# Minibinder variants against an Rv0428c-like SH3 domain protein

The target was the histone acetyltransferase Rv0428c-like SH3 domain-containing protein from Actinomycetes.

Target sequence: MSFLDDIEIGTRIVARYRVTGPLPLTDAVGNLLSRDRERISVETKRGVVTIGRADIVAAKEVPAPPRRRPQ

Starting binder sequence: SPEHELDDVFAMVEAYDYKDGDAYSMALSVPKYGIVTLTIVVKNGIATITLFLPDGTIHTVPVRLDKKDPEKNKRILKDTITALMYKYLPQ

Structure prediction before any mutation:
């Protein structure tokens, strides 16, 4: 899969992947932190999610969120 | 205000088309409140959107999707989720 191999670390992505549980798929949205042959790690607002590449059914770059003042 | 949580929801909604048989979940960390789970389940042209709050409270809203108009469906999902989150999450 060339997208996950080519995209720059730090890019905001959505990764949709298989999970065990009542719902078959879930999403992780956040910054790509790292990748290797078997896994990627995504920095999300709920923490870092590590996903096996074999479990990824889709991944896309998503736009950066709108800039806001800190609250 | 759920503005930051909605940024991630909008990215997810825009990334994919929604069709019968789809079932997705997303965990959202709401500062000083906890983890909120959003689910979208599509069956028979209806997307059932459920918000699970940290106190165990559950809110569910069904919306009809048009399989011939994916861009309209994205707007419907965004609007519905926005209304749901502003109604039930801390301001």
């Amino acid at each position: 899969m060339s997208f996950l191999d080519d995209i720059e670390i730090g890019t905001r992505i959505v990764a949709r992947y298989r999970v065990t549980g009542p719902l078959p798929l879930t999403d992780a949205v956040g910054n790509l932190l790292s990748r290797d042959r078997e896994r990627i790690s995504v920095e999300t607002k709920r923490g870092v999610v590590t996903i096996g590449r074999a479990d990824i059914v889709a991944a896309k770059e998503v736009p950066a969120p709108p800039r806001r003042r800190p609250q | 205000s759920p503005e930051h949580e909605l940024d991630d929801v909008f990215a997810m909604v825009e990334a994919y088309d929604y069709k019968d048989g789809d079932a997705y979940s997303m965990a959202l960390s709401v500062p000083k409140y906890g983890i909120v789970t959003l689910t979208i389940v599509v069956k028979n042209g209806i997307a059932t959107i459920t918000l699970f709050l940290p106190d165990g409270t559950i809110h569910t809203v069904p919306v009809r999707l048009d399989k011939k108009d994916p861009e309209k469906n994205k707007r419907i999902l965004k609007d519905t989720i926005t209304a749901l989150m502003y109604k039930y999450l801390p301001q």

Every structure here, and every gain, loss or tie in binding, was computed rather than measured.

## 1. M12Y

M12Y weakened predicted affinity relative to the starting binder, which served as the template. In the binder's first helix, M12 had rested against target D27. With tyrosine there, the binder could not be placed reliably on the target. A rigid ring may have fitted poorly where flexible methionine could adapt.

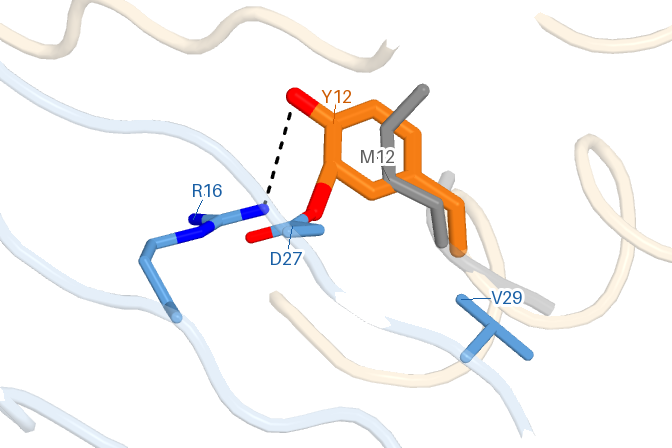
M12Y near target R16, D27 and V29, with the old side chain in gray, the new one in orange and target residues in blue. Only one of the repeated predictions is pictured each time, with dashes for its possible hydrogen bonds; the discussion ignores those that don't recur across predictions.

## 2. E3M/A27L

The binder bearing E3M/A27L was predicted to engage the target about as tightly as the template. In the helix, M3 kept contact with target R68 but lost the salt bridge made by E3. On the first strand, L27 lay against target R46, as alanine had, and added a backbone hydrogen bond to it. The effects may have been small or may have cancelled, and neither mutation was kept.

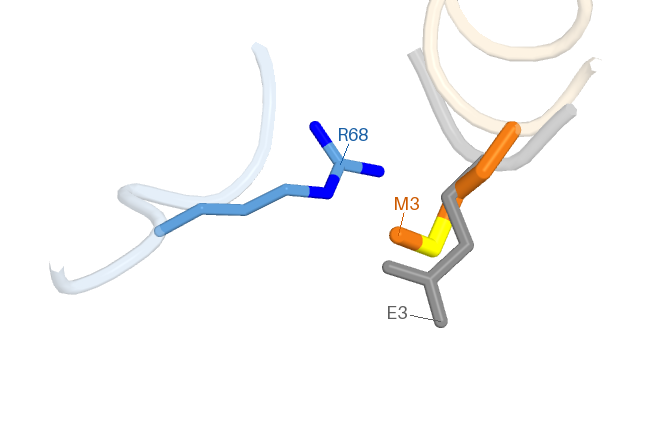
E3M beside target R68.

## 3. D8A/Y16R

The D8A/Y16R variant was a weaker predicted hit than the template. Helix residue D8 had formed salt bridges with target R12 and K45 and touched V29, while loop residue Y16 had covered target V14, R16, A58 and K60. The variant's binding geometry was uncertain. Removing the acid, or bringing a positive charge near target R16 and K60, could each have contributed.

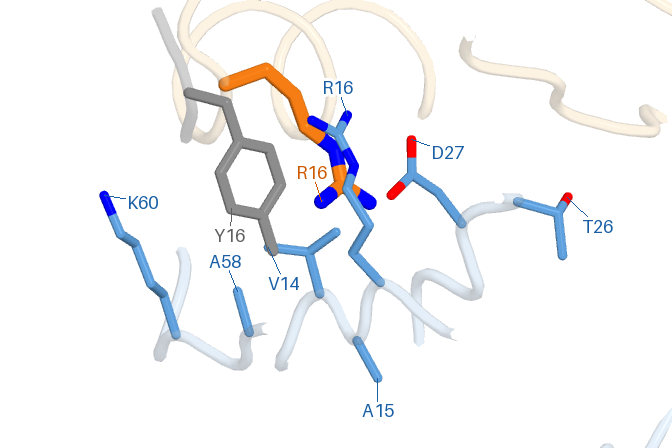
Y16R overlaid on the template's pose, with target V14, R16, D27, A58 and K60 among the residues drawn.

## 4. A11V

In the presence of A11V, modelled binding appeared diminished. The methyl group of binder A11 had met target V62, and no dependable complex emerged with valine. Its branched side chain may have crowded this spot, and it also suits a helix less well than alanine does.

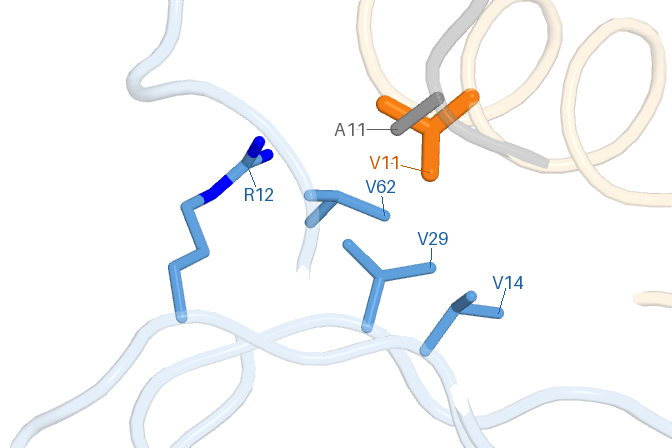
A11V among target R12, V14, V29 and V62.

## 5. E3P/D8A

E3P/D8A lowered the computed affinity. The mutations removed the binder acids that had paired with target R68, R12 and K45, and the new contacts could not be assigned. Proline might also have disturbed the start of the helix. D8A had now appeared in two weaker variants, which cast suspicion on it without isolating its effect.

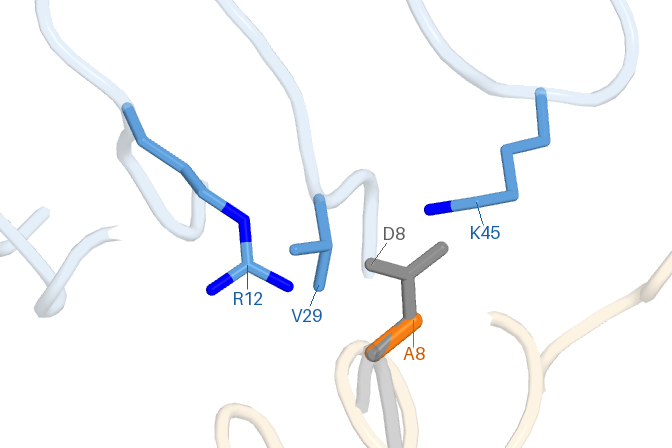
D8A superimposed on the template's pose, near target R12, V29 and K45.

## 6. A11R

The binder bearing A11R was expected to hold the target less tightly than the template. A long, charged side chain replaced the small one next to target V62, and the binder's position became unclear. Together with A11V, this suggested that position 11 had little spare room, although repulsion from target R12 was also possible here.

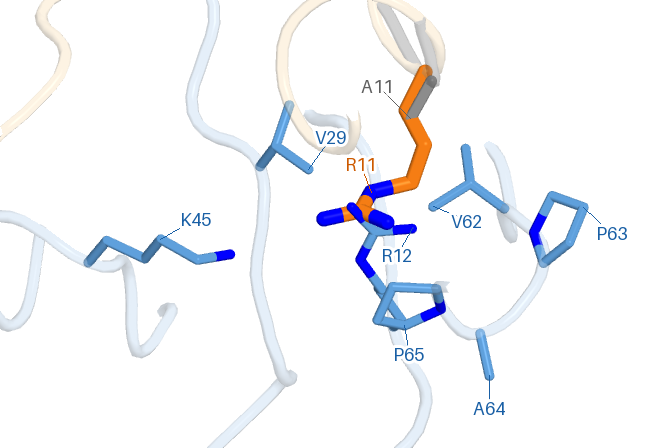
A11R laid onto the template's pose, with target residues including R12, V29, K45, V62 and P65.

## 7. D8Y

The D8Y variant came out as a weaker computed hit than the template. No trustworthy arrangement of the two chains was obtained. This single mutation isolated binder position 8, where a neutral ring could not reproduce the salt bridges to target R12 and K45. Lost charge was a likely cause, with added bulk a possible second.

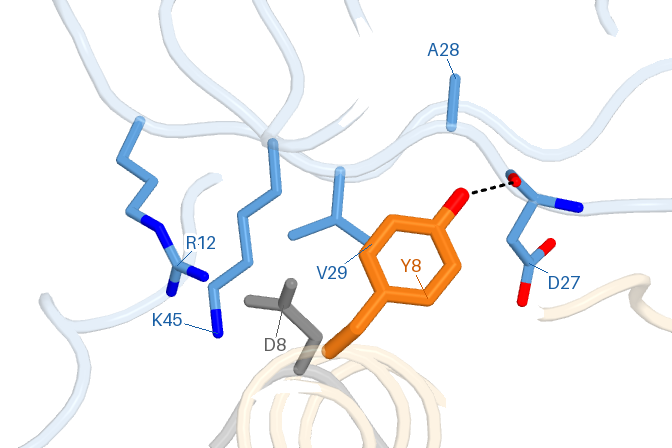
D8Y with target R12, D27, A28, V29 and K45.

## 8. D7I/A23I

With D7I/A23I present, predicted binding was reduced. Helix residue D7 had made a salt bridge with target R68, a backbone hydrogen bond to R12 and a contact with P65. Strand residue A23 had only grazed target L23, P24 and L25. The variant had no well-defined placement. Losing the more involved aspartate seemed the likelier cause, but the mutations were not tested separately.

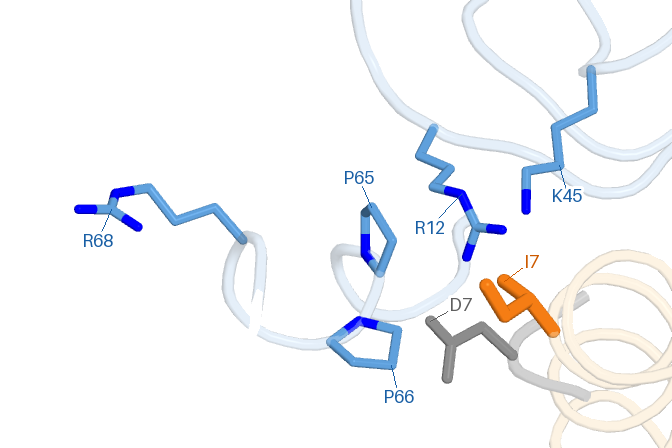
D7I near target R12, K45, P65, P66 and R68.

## 9. Y24A/A27V

Y24A/A27V left predicted affinity about where it was. On the binder's first strand, Y24 had leaned on target R16 and L25 and hydrogen-bonded to R16, whereas A24 retained only the L25 contact. Binder V27 met target R46 much as alanine had. Either the tyrosine contributed less than its contacts implied, or valine made up for its loss. The starting binder remained the template.

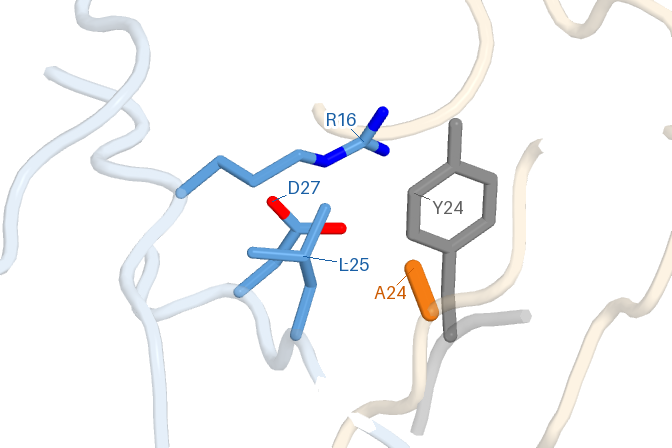
Y24A beside target R16, L25 and D27.

## 10. A15M

The binder bearing A15M engaged the target less tightly than the template in the prediction. A15, at the end of the binder's helix, had formed a backbone hydrogen bond to target K60. The methionine variant could not be positioned with confidence. Such a bond does not require alanine, but a longer side chain may have hindered the close approach it needs.

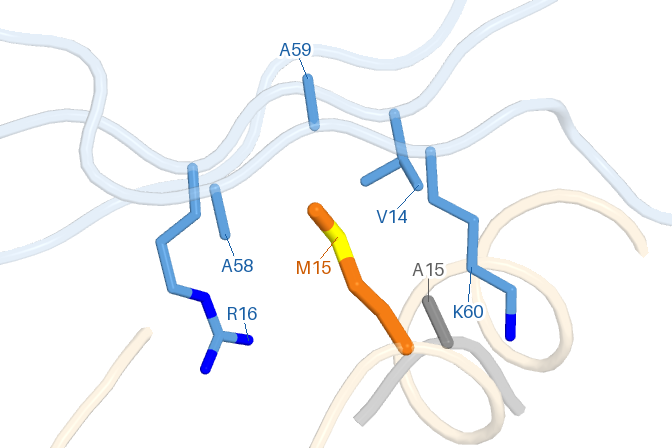
A15M near target V14, R16, A58, A59 and K60.

## 11. Y24I

The Y24I variant was a stronger predicted hit than the template. Binder I24 kept the packing against target R16 and L25 while giving up the hydrogen bond to R16. Isoleucine favors strands, and its compact nonpolar surface may have better suited the leucine and the aliphatic stem of the arginine. This variant became the template.

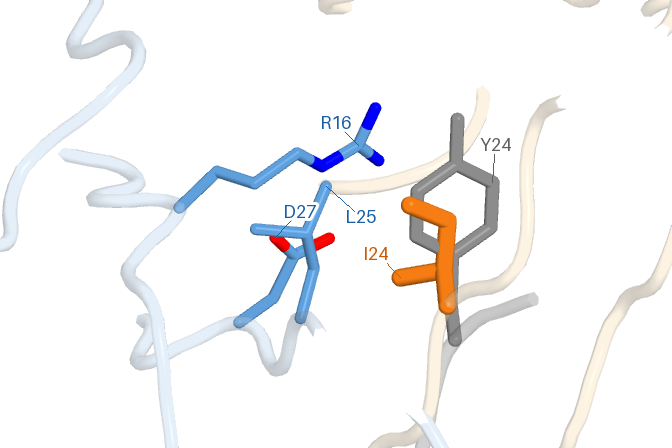
Y24I with target R16, L25 and D27.

## 12. Y16P/S29P

In the presence of Y16P/S29P, computed binding appeared diminished. Where binder Y16 had spanned target V14, R16, A58 and K60, proline only brushed R16. Binder P29 still met target R46. Elsewhere, binder A15 lost its hydrogen bond to target K60, and binder S25 lost hydrogen bonds to target L25 and T26.

New contacts from binder H4 and D8 to target K45, and from binder A11 to target V29, evidently did not compensate. The missing ring, proline's restriction of the loop or strand backbone, or both could have explained the decline.

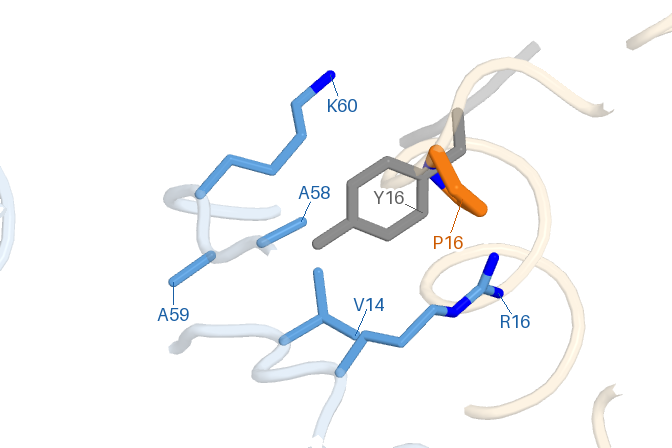
Y16P near target V14, R16, A58, A59 and K60.

## 13. I24A

I24A weakened modelled affinity for the target. Binder I24 had sat against target R16 and L25, but alanine scarcely reached those residues or D27. This supported the inference that isoleucine supplied useful packing, perhaps along with a steadier strand. The template kept I24.

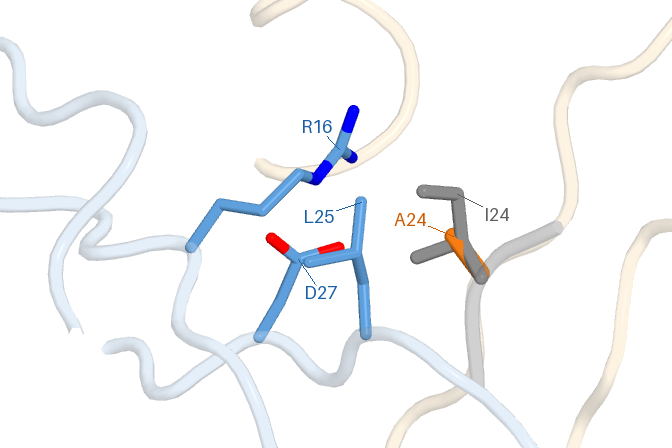
I24A beside target R16, L25 and D27.

## 14. Y16W/T39S

The binder bearing Y16W/T39S was predicted to engage the target more tightly than the template. Binder W16 preserved the contacts with target V14, R16, A58 and K60 and added a hydrogen bond to D27. On the second strand, S39 retained little of threonine's contact with target L23, and binder S25 lost a hydrogen bond to the backbone of target L25.

Tryptophan's broad ring and NH donor offered a plausible explanation, although the gain could be assigned only to the pair. Both mutations joined Y24I in the template.

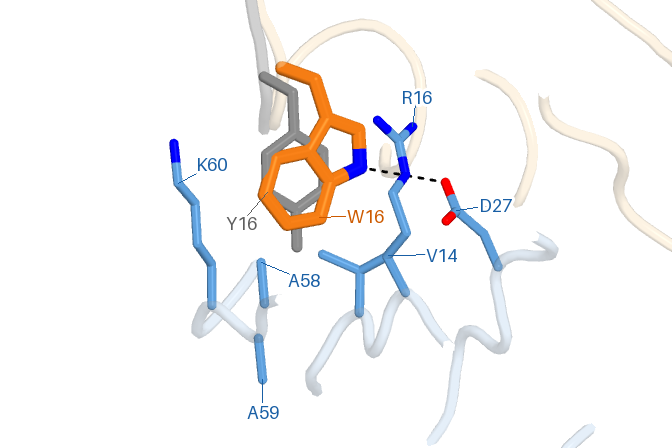
Y16W among target V14, R16, D27, A58, A59 and K60.

## 15. D8T/A27E

The D8T/A27E variant was a far weaker predicted hit than the template. Its binding mode was unresolved. Threonine removed the charge that had paired with target R12 and K45, in line with the declines seen whenever binder D8 was replaced. Glutamate at binder position 27 might have attracted target R46, but it did not rescue the variant and could have carried a cost of its own.

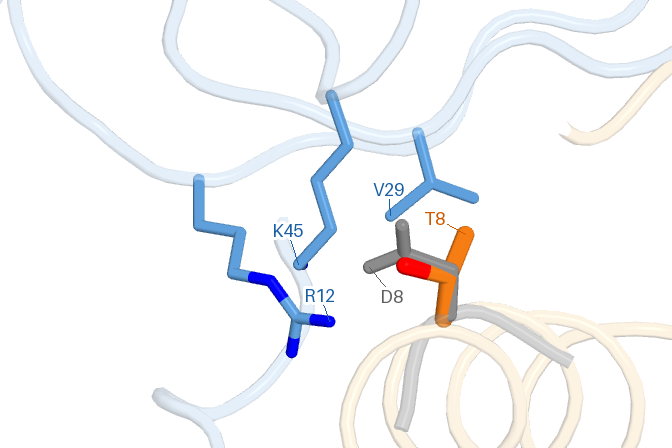
D8T overlaid on the template's pose, with target R12, V29 and K45.

## 16. W16Q/S39V

With W16Q/S39V present, modelled binding appeared greatly diminished. The complex was too uncertain for new contacts to be read. Glutamine can donate a hydrogen bond, but it lacks the flat surface that binder W16 had spread over target V14, R16, A58 and K60. Since binder S39 had been marginal to the interface, loss of the ring seemed the more probable cause, though it was not isolated.

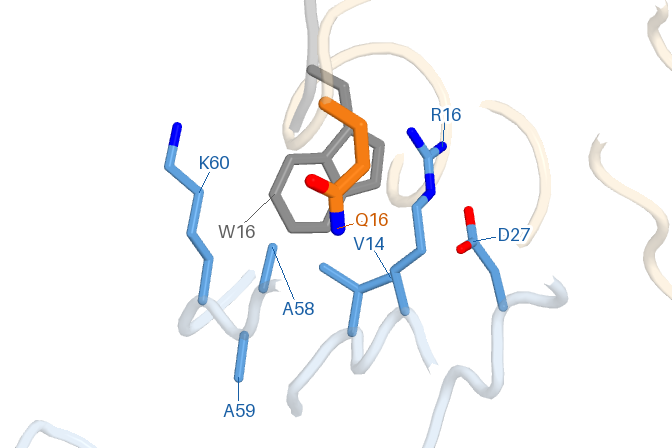
W16Q near target V14, R16, D27, A58, A59 and K60.

## 17. Y18F

Y18F greatly improved predicted affinity and was kept. This binder loop position made only glancing contact with target R16, both before and after removal of the hydroxyl, so the contacts did not explain the gain. An effect on the binder's own packing near W16 was conceivable but unproven.

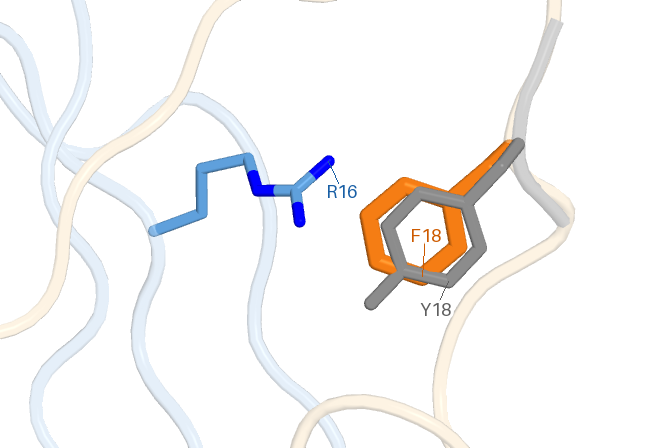
Y18F beside target R16.

## Best variant overall

The highest-ranked binder carried Y16W/Y18F/Y24I/T39S and was predicted to bind far better than the starting one.

Final binder sequence: SPEHELDDVFAMVEAWDFKDGDAISMALSVPKYGIVTLSIVVKNGIATITLFLPDGTIHTVPVRLDKKDPEKNKRILKDTITALMYKYLPQ

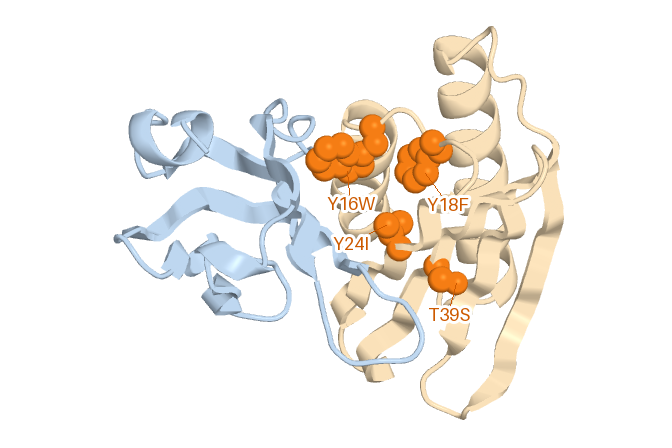
The final complex, with the target in pale blue, the binder in pale orange and side chains that differ from the start as orange spheres.

## What the predictions favored

The predictions favored a helix presenting acids to the target's basic residues. The clearest case was binder D8, paired with target R12 and K45, since every variant that replaced it ranked lower. Binder D7, paired with target R68, also seemed worth keeping, although that evidence came from a double mutant. The salt bridge from binder E3 was lost in one variant without a net penalty. Further along the helix, alanine was preferred to the larger residues tried at 11 and 15, and methionine to tyrosine at 12.

In the following loop, the predictions favored a large aromatic residue at binder position 16, covering target V14, R16, A58 and K60. Tryptophan, introduced alongside T39S, also hydrogen-bonded to target D27. Phenylalanine was strongly preferred to tyrosine at binder position 18, despite little direct contact.

On the binder's first strand, the favored residue at 24 was isoleucine, a branched nonpolar side chain set against target R16 and L25. Next to it in the final model, binder S25 paired backbone to backbone with target L25 and D27, and binder M26 met target V29. Binder position 27, facing target R46, accepted leucine or valine in double mutants without a net gain.

The predictions argued against removing the charge at binder position 8, enlarging 11, 12 or 15, and trimming I24 to alanine. On the less direct evidence of double mutants, they also disfavored losing the ring at 16 and placing prolines along the interface.